A tyrosine on a loop, next to a helical stretch bearing two leucines and a phenylalanine, marked the binding site on the target, a peptidase M15A C-terminal domain-containing protein. The binder was a helical minibinder of 92 residues. All structures and outcomes here came from a structural model and are plausible but untested predictions.

Target sequence: MEEFTRSDTARTLGIDNTPAPAIVVNLRRLARFNELVRLELRGAPMVISSGYRCPALNRVVGGAGNSAHLNGLANDFTAPAFGTPMEICQALEKSYLQFDQLIYERAGSAIWVHLGIAAEGVAPRRQVLTIDSKGTRAGLWR

Starting binder: MTREEALREIIRRLEELRDEPEVKYLERLAEERGPGMEERLRGLLRIYVDNQYEGLRATEGLSEKERRRVYRAAARHFLRIVRNYLEARARR

Co-folded model of the target and the binder:
Amino acid sequence: MEEFTRSDTARTLGIDNTPAPAIVVNLRRLARFNELVRLELRGAPMVISSGYRCPALNRVVGGAGNSAHLNGLANDFTAPAFGTPMEICQALEKSYLQFDQLIYERAGSAIWVHLGIAAEGVAPRRQVLTIDSKGTRAGLWR
Amino acid sequence: MTREEALREIIRRLEELRDEPEVKYLERLAEERGPGMEERLRGLLRIYVDNQYEGLRATEGLSEKERRRVYRAAARHFLRIVRNYLEARARR
């Protein structure tokens, strides 16, 4: 659970990033999904940089108003033991995992994978995007 | 369709694959990991079905032949997950 709620930004700014009970339920679903993701990546550890973001935290970091992070349904990560963020995205795109969103994301020199699942009872979209300084594009682009 | 029904369908597709060389390899590898591995793999199957359930449920409108094909693909995907699980544990 700490792995999904840990934020240096929240700590520095005194923002309480404690999830409500409904969000904890979603984070448990995300954790179980991540067990399969890690196995798809041949067992490589996932280094999670962002999971749940409360509304205040989401605003401060410039997150979208409809971000899946707000509901504990997405996490940003790298898996260096497996490969680059592009290689991770390519492997997950070719997999049959039922993710909702898979995003190759760059901000400055930082590059990571955003992976989200659908809410309970909602069919996953398997949407694949690239987000960088050029904006949002369908598919995986360097 | 329920999660339990989806689970039973995937198990049926896995049983159809039991004589394939890859499945026999995985069975040997699981035996090498020792007692308790079967229970762990059953747990992993339940996690897999739970994660894949909404996609599998979406097949309810397809013909029986098309649904069977989807579930067979899901069974093969699960076997790849099992392979990765067992081989990762061998590496420690």

The binder met the site mainly through helices 3 and 4. These covered the target's helical residues Arg32, Phe33, Leu36, Leu39 and Glu40 and reached the loop carrying Tyr96, Leu97 and Gln98. Each mutant was compared with the parent, meaning the best design up to that point.

Q52H, in binder helix 3, left predicted binding about the same. The glutamine had hydrogen-bonded to the target backbone at Tyr96 and Gln98 and rested against Gln98. Histidine lay against both residues without those bonds. Elsewhere, binder Asn51 gained packing and a backbone hydrogen bond at target Gln98, binder Glu54 reached target Ala123, and binder His77 lost touch with target Leu97. The gains and losses may have cancelled, and the parent was kept.

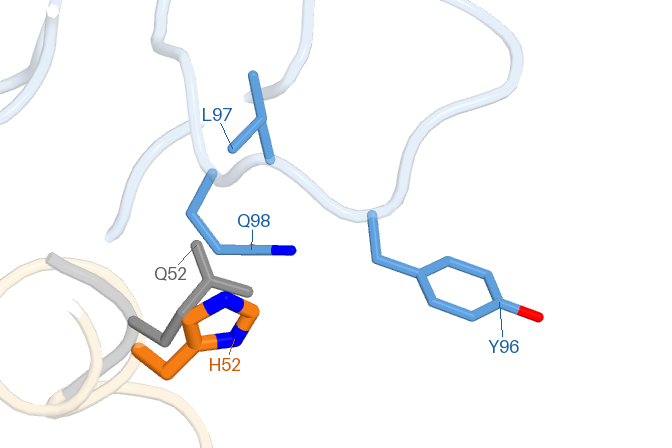
Q52H beside target Tyr96, Leu97 and Gln98, with the old side chain in gray, the new one in orange and target residues in blue. Only one of the repeated predictions is pictured each time, with dashes for its possible hydrogen bonds; some don't hold up in repeat predictions, and the text doesn't count them.

Q52G reduced predicted binding sharply. The model could not place this mutant reliably, so it had no new contacts to interpret. Glycine has no side chain to reach the backbone of target Tyr96 and Gln98, and it also tends to loosen a helix. Either could have contributed.

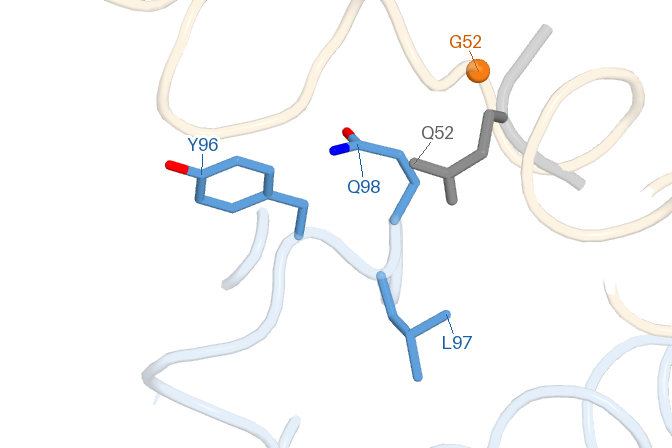
Q52G laid onto the parent's pose, with target Tyr96, Leu97 and Gln98.

With Q52Y, predicted binding was again greatly reduced, and no dependable complex emerged. Since histidine had been tolerated, a ring as such was unlikely to be the problem. The longer tyrosine may have been too bulky for the space that glutamine occupied against the target loop.

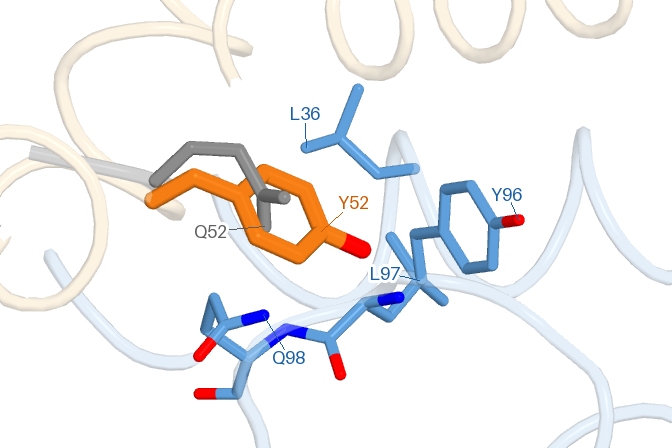
Q52Y superimposed on the parent's pose, near target Leu36, Tyr96, Leu97 and Gln98.

Y48S, a turn earlier in helix 3, caused a large reduction in predicted binding and left the binder's placement uncertain. Binder Tyr48 had only grazed target Leu36, too little contact to explain the loss. Its ring may instead have supported the binder's own helices in a way that a small polar serine could not.

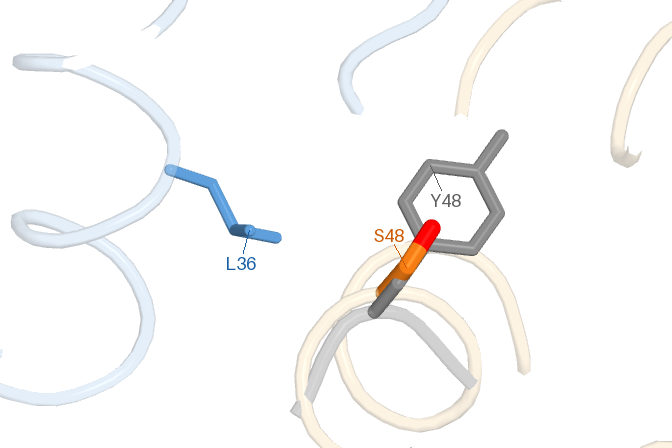
Y48S laid onto the parent's pose, beside target Leu36.

Predicted binding was also much reduced by Q52N, for which the model found no convincing arrangement. Asparagine keeps the amide of glutamine on a chain one carbon shorter, so it may have fallen short of the target backbone at Tyr96 and Gln98. It is also less comfortable in a helix.

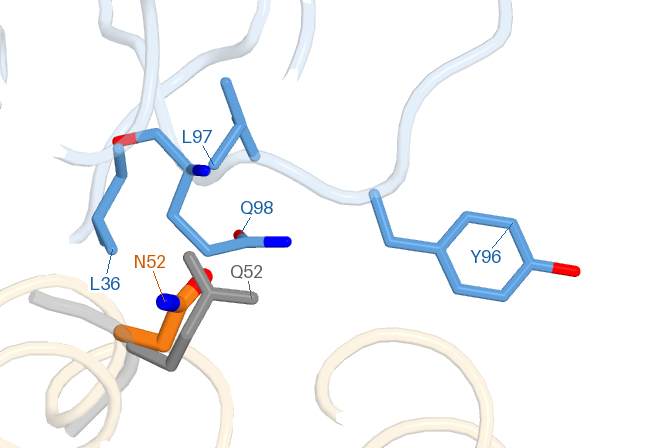
Q52N overlaid on the parent's pose, with target Leu36, Tyr96, Leu97 and Gln98.

Y85R, in binder helix 4, strongly reduced predicted binding. The tyrosine had lain against target Leu39, whereas the mutant could not be positioned with any certainty. A leucine offers nothing to pair with a charge, so arginine was probably a poor cover for this nonpolar spot.

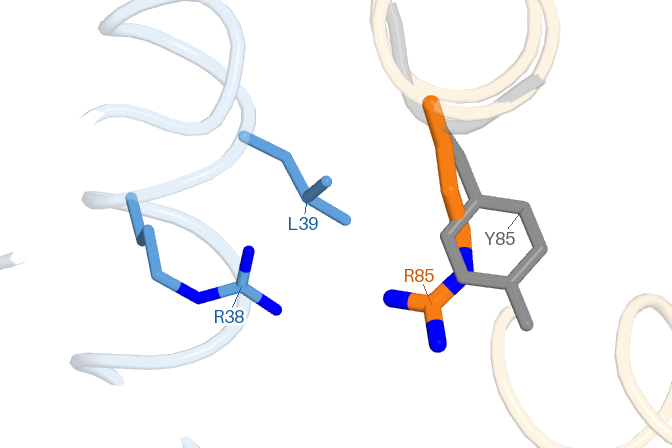
Y85R laid onto the parent's pose, near target Arg38 and Leu39.

Q52K reduced predicted binding by a wide margin and gave no trustworthy complex. Lysine has ample reach, but it replaces a flat, neutral amide with a flexible, charged tip. Taken together, the mutants at binder position 52 suggested that the target loop suited a medium-sized polar side chain with a planar end and enough length, as in glutamine or histidine.

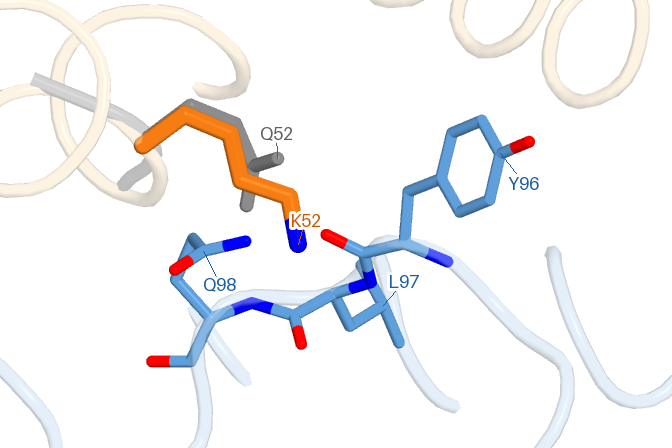
Q52K superimposed on the parent's pose, beside target Tyr96, Leu97 and Gln98.

G55P, in helix 3, greatly improved predicted binding and became the new parent. Glycine had hardly reached target Gln98 and Pro124, while the proline ring sat against Gln98. Binder Asn51 also gained packing and a backbone hydrogen bond at Gln98, and binder Glu54 met target Ala123. In exchange, binder Gln52 gave up its contacts with Gln98, and binder Asp50 lost its salt bridge to target Arg32.

Proline often disrupts helices, but here it may have filled a gap and stiffened the backbone in a useful shape. The same gains at Asn51 and Glu54 had accompanied Q52H without a net benefit, which pointed toward a contribution from the proline itself.

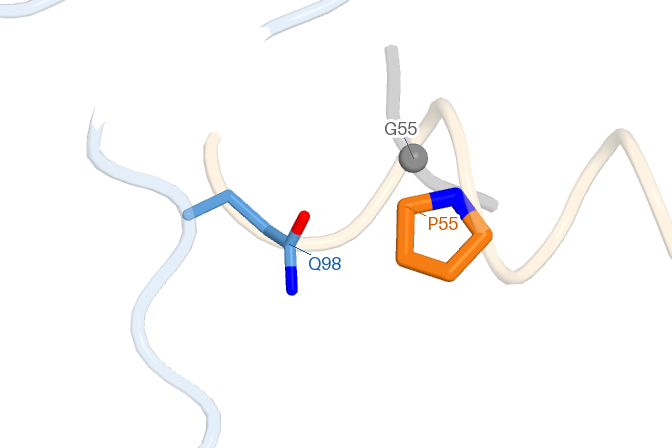
G55P beside target Gln98.

K65E, made on the Pro55 parent, left predicted binding essentially unchanged. Neither lysine nor glutamate kept a lasting contact with the target from this part of helix 4, which probably explained why reversing the charge mattered so little. The edit was not carried forward.

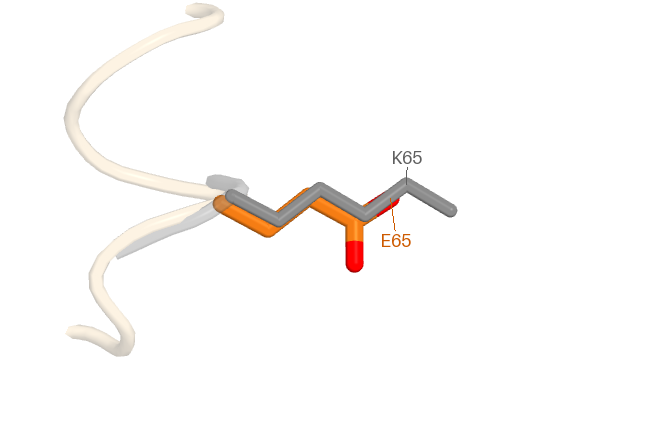
K65E, with no target residue near enough to be drawn.

Farther along helix 4, N84I reduced predicted binding severely. Binder Asn84 had hydrogen-bonded to the backbone of target Leu39 and leaned on Arg42. Isoleucine touched both residues, but its hydrocarbon side chain could not make the bond. The added packing apparently did not repay leaving a backbone group without its polar partner.

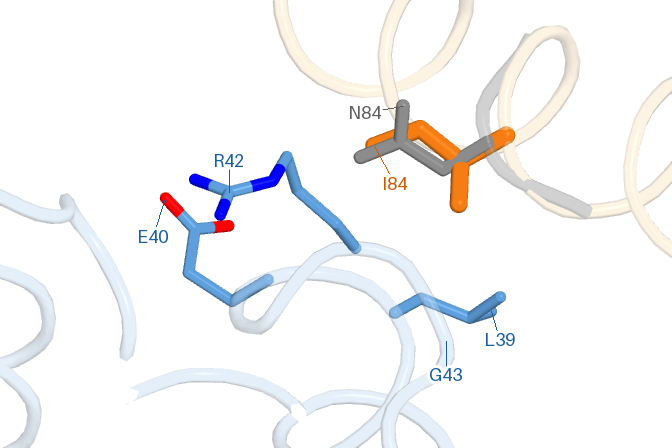
N84I among target Leu39, Glu40, Arg42 and Gly43.

I81F, also in helix 4, reduced predicted binding. In the parent, the isoleucine rested on target Leu39. Phenylalanine spread over Leu36, Leu39, Glu40 and Leu97, while binder Glu54 came away from target Ala123 and Pro124. The larger ring may have wedged the binder out of position, gaining local contact at the expense of the fit elsewhere.

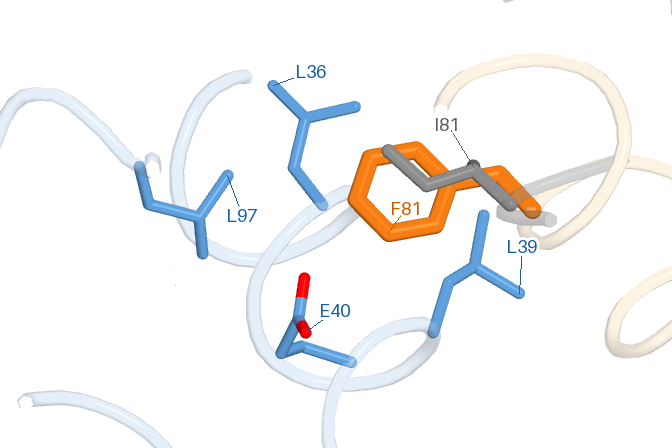
I81F with target Leu36, Leu39, Glu40 and Leu97.

Predicted binding improved with A73R, and this mutant, which retained Pro55, became the parent. The alanine in helix 4 had made no stable contact with the target, but arginine extended to Tyr96 and packed against it. Its long chain and flat, positively charged end are well suited to an aromatic ring, a likely source of the gain.

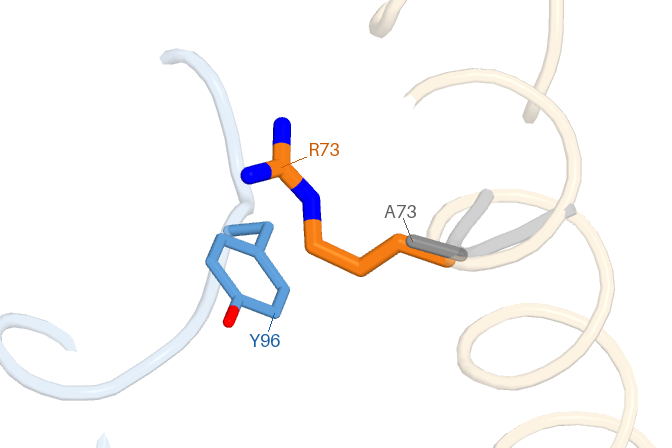
A73R beside target Tyr96.

I10L, in helix 1, made no appreciable difference to predicted binding and was not kept. Neither side chain engaged the target consistently. Binder Tyr48 settled more firmly on target Leu36 in the mutant, but that brought no evident advantage.

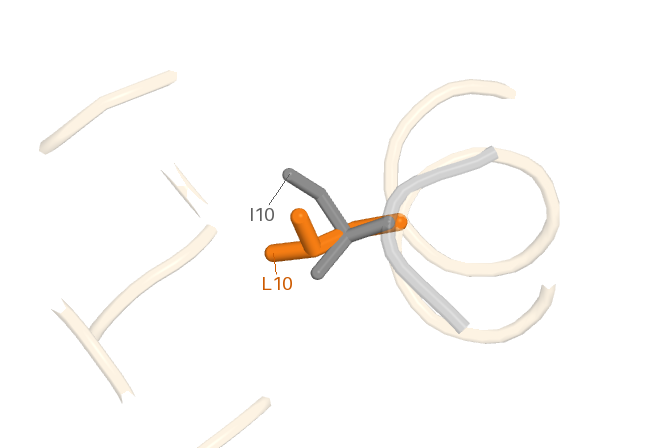
I10L, with no target residue within drawing range.

Y48T reduced predicted binding drastically, and the model did not settle on a reliable complex. As before, the parent's Tyr48 only brushed target Leu36. With serine and threonine both faring badly, a reasonable inference was that this position needed bulk to hold the binder's interface in shape, although the target contacts alone did not show that.

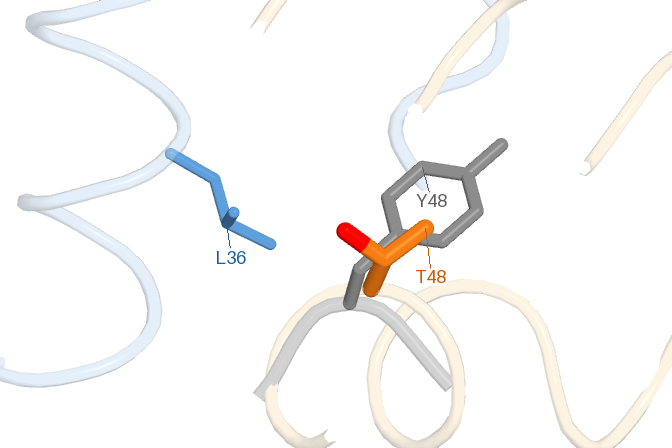
Y48T overlaid on the parent's pose, beside target Leu36.

For A74H, next to binder Arg73 in helix 4, predicted binding was reduced. Neither alanine nor histidine held a steady contact with the target, so the interface offered no explanation. The larger side chain might have crowded the binder's own fold.

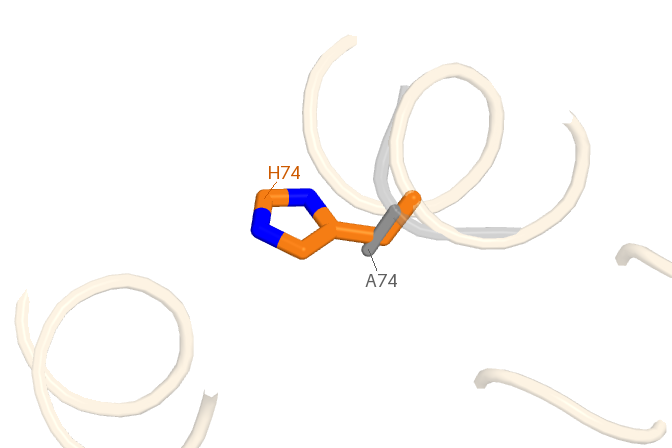
A74H, with no target residue close enough to show.

Predicted binding was about unchanged by Y85M, and the parent kept its tyrosine. Methionine lay on target Leu39 just as the aromatic ring had. Set beside the large loss with arginine, this suggested that binder position 85 needed a sizeable nonpolar surface, which did not have to be aromatic.

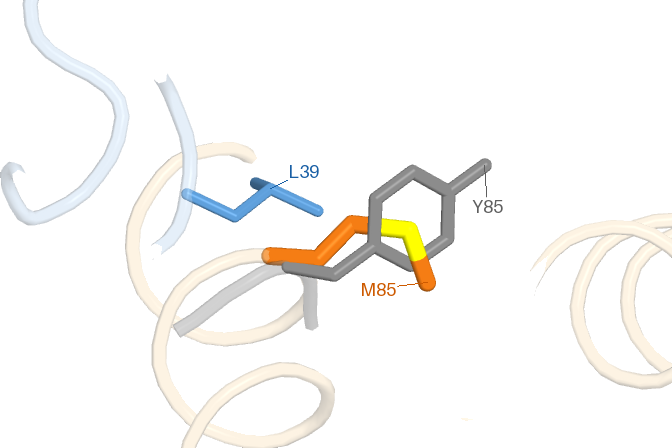
Y85M beside target Leu39.

E54N, in helix 3, reduced predicted binding. Binder Glu54 had packed along target Ala123 and Pro124, whereas asparagine only skimmed Val122, Ala123 and Pro124. The glutamate had formed no salt bridge with the target, so its value probably lay more in length than in charge.

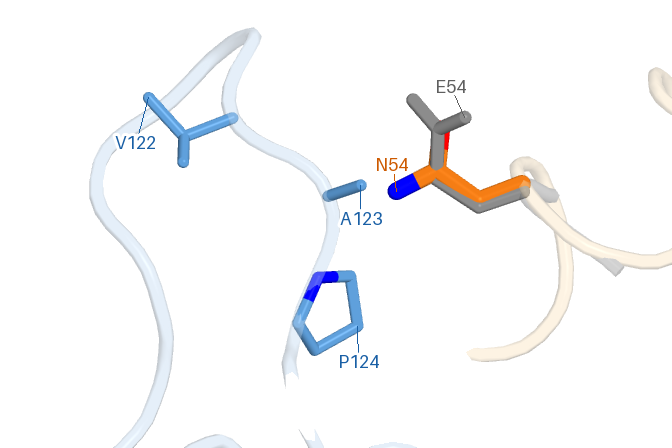
E54N near target Val122, Ala123 and Pro124.

A steep reduction in predicted binding followed N51S. From helix 3, Asn51 had touched target Phe33, Leu36 and Gln98 and hydrogen-bonded to the Gln98 backbone, linking the helical and loop parts of the site. Serine kept only the Phe33 contact, and binder Gln52 lost its bond to the backbone of target Tyr96. Gln52 regained packing on Gln98, and the salt bridge from binder Asp50 to target Arg32 returned, but these did not compensate. Serine was presumably too short to span the site.

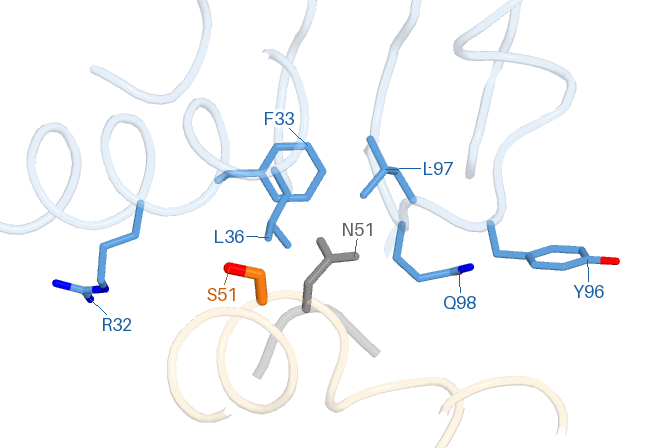
N51S with target Arg32, Phe33, Leu36, Tyr96, Leu97 and Gln98.

A58E left predicted binding much as it was. Neither alanine nor the longer glutamate found a persistent partner on the target from this position in helix 3, and the edit was not retained. Binder Glu54 lost its contact with target Ala123, at no apparent cost.

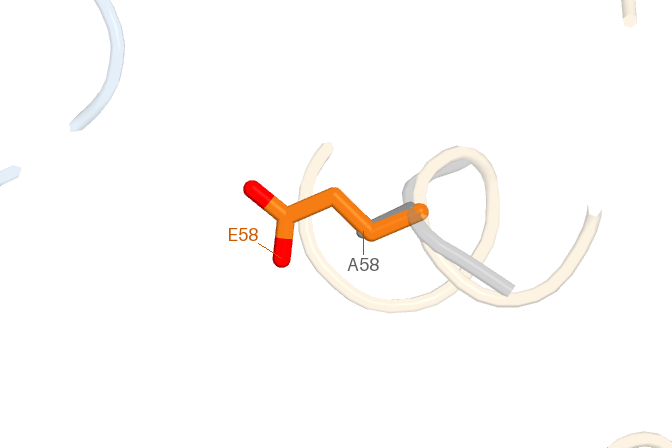
A58E, with no target residue near enough to appear.

The best design of the series was G55P+A73R, whose predicted binding was greatly improved over the starting binder and whose interface was modelled with confidence.

Final binder: MTREEALREIIRRLEELRDEPEVKYLERLAEERGPGMEERLRGLLRIYVDNQYEPLRATEGLSEKERRRVYRRAARHFLRIVRNYLEARARR

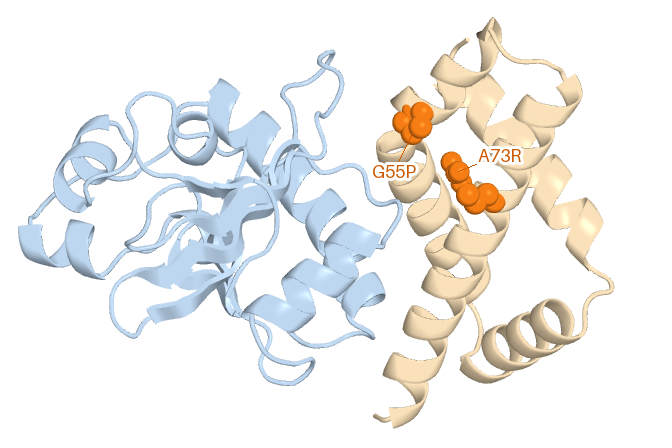
The whole final complex, with the target in pale blue, the binder in pale orange and the side chains of G55P+A73R as orange spheres.

Overall, the predictions favored a binder that covered the target's nonpolar helical surface while hydrogen-bonding to nearby backbone. Binder Leu44, Ile47, Ile81 and Tyr85 supplied the cover over target Leu36 and Leu39, with methionine an acceptable alternative at 85. Amides of suitable length made backbone bonds: binder Asn51 to target Gln98, Gln52 to Tyr96, and Asn84 to Leu39. Histidine was the only tolerated replacement among those tried at 52. Along the target's loops, the model preferred proline at binder position 55 against Gln98, arginine at 73 against Tyr96, and the reach of glutamate at 54 beside Ala123 and Pro124.

The predictions disfavored shortening binder residue 51 or 54, placing glycine, asparagine, tyrosine or lysine at 52, trading the amide at 84 for isoleucine, and putting arginine at 85. Extra bulk at 81 or 74 was also penalized, as were small polar replacements for Tyr48, even though positions 48 and 74 made little or no contact with the target.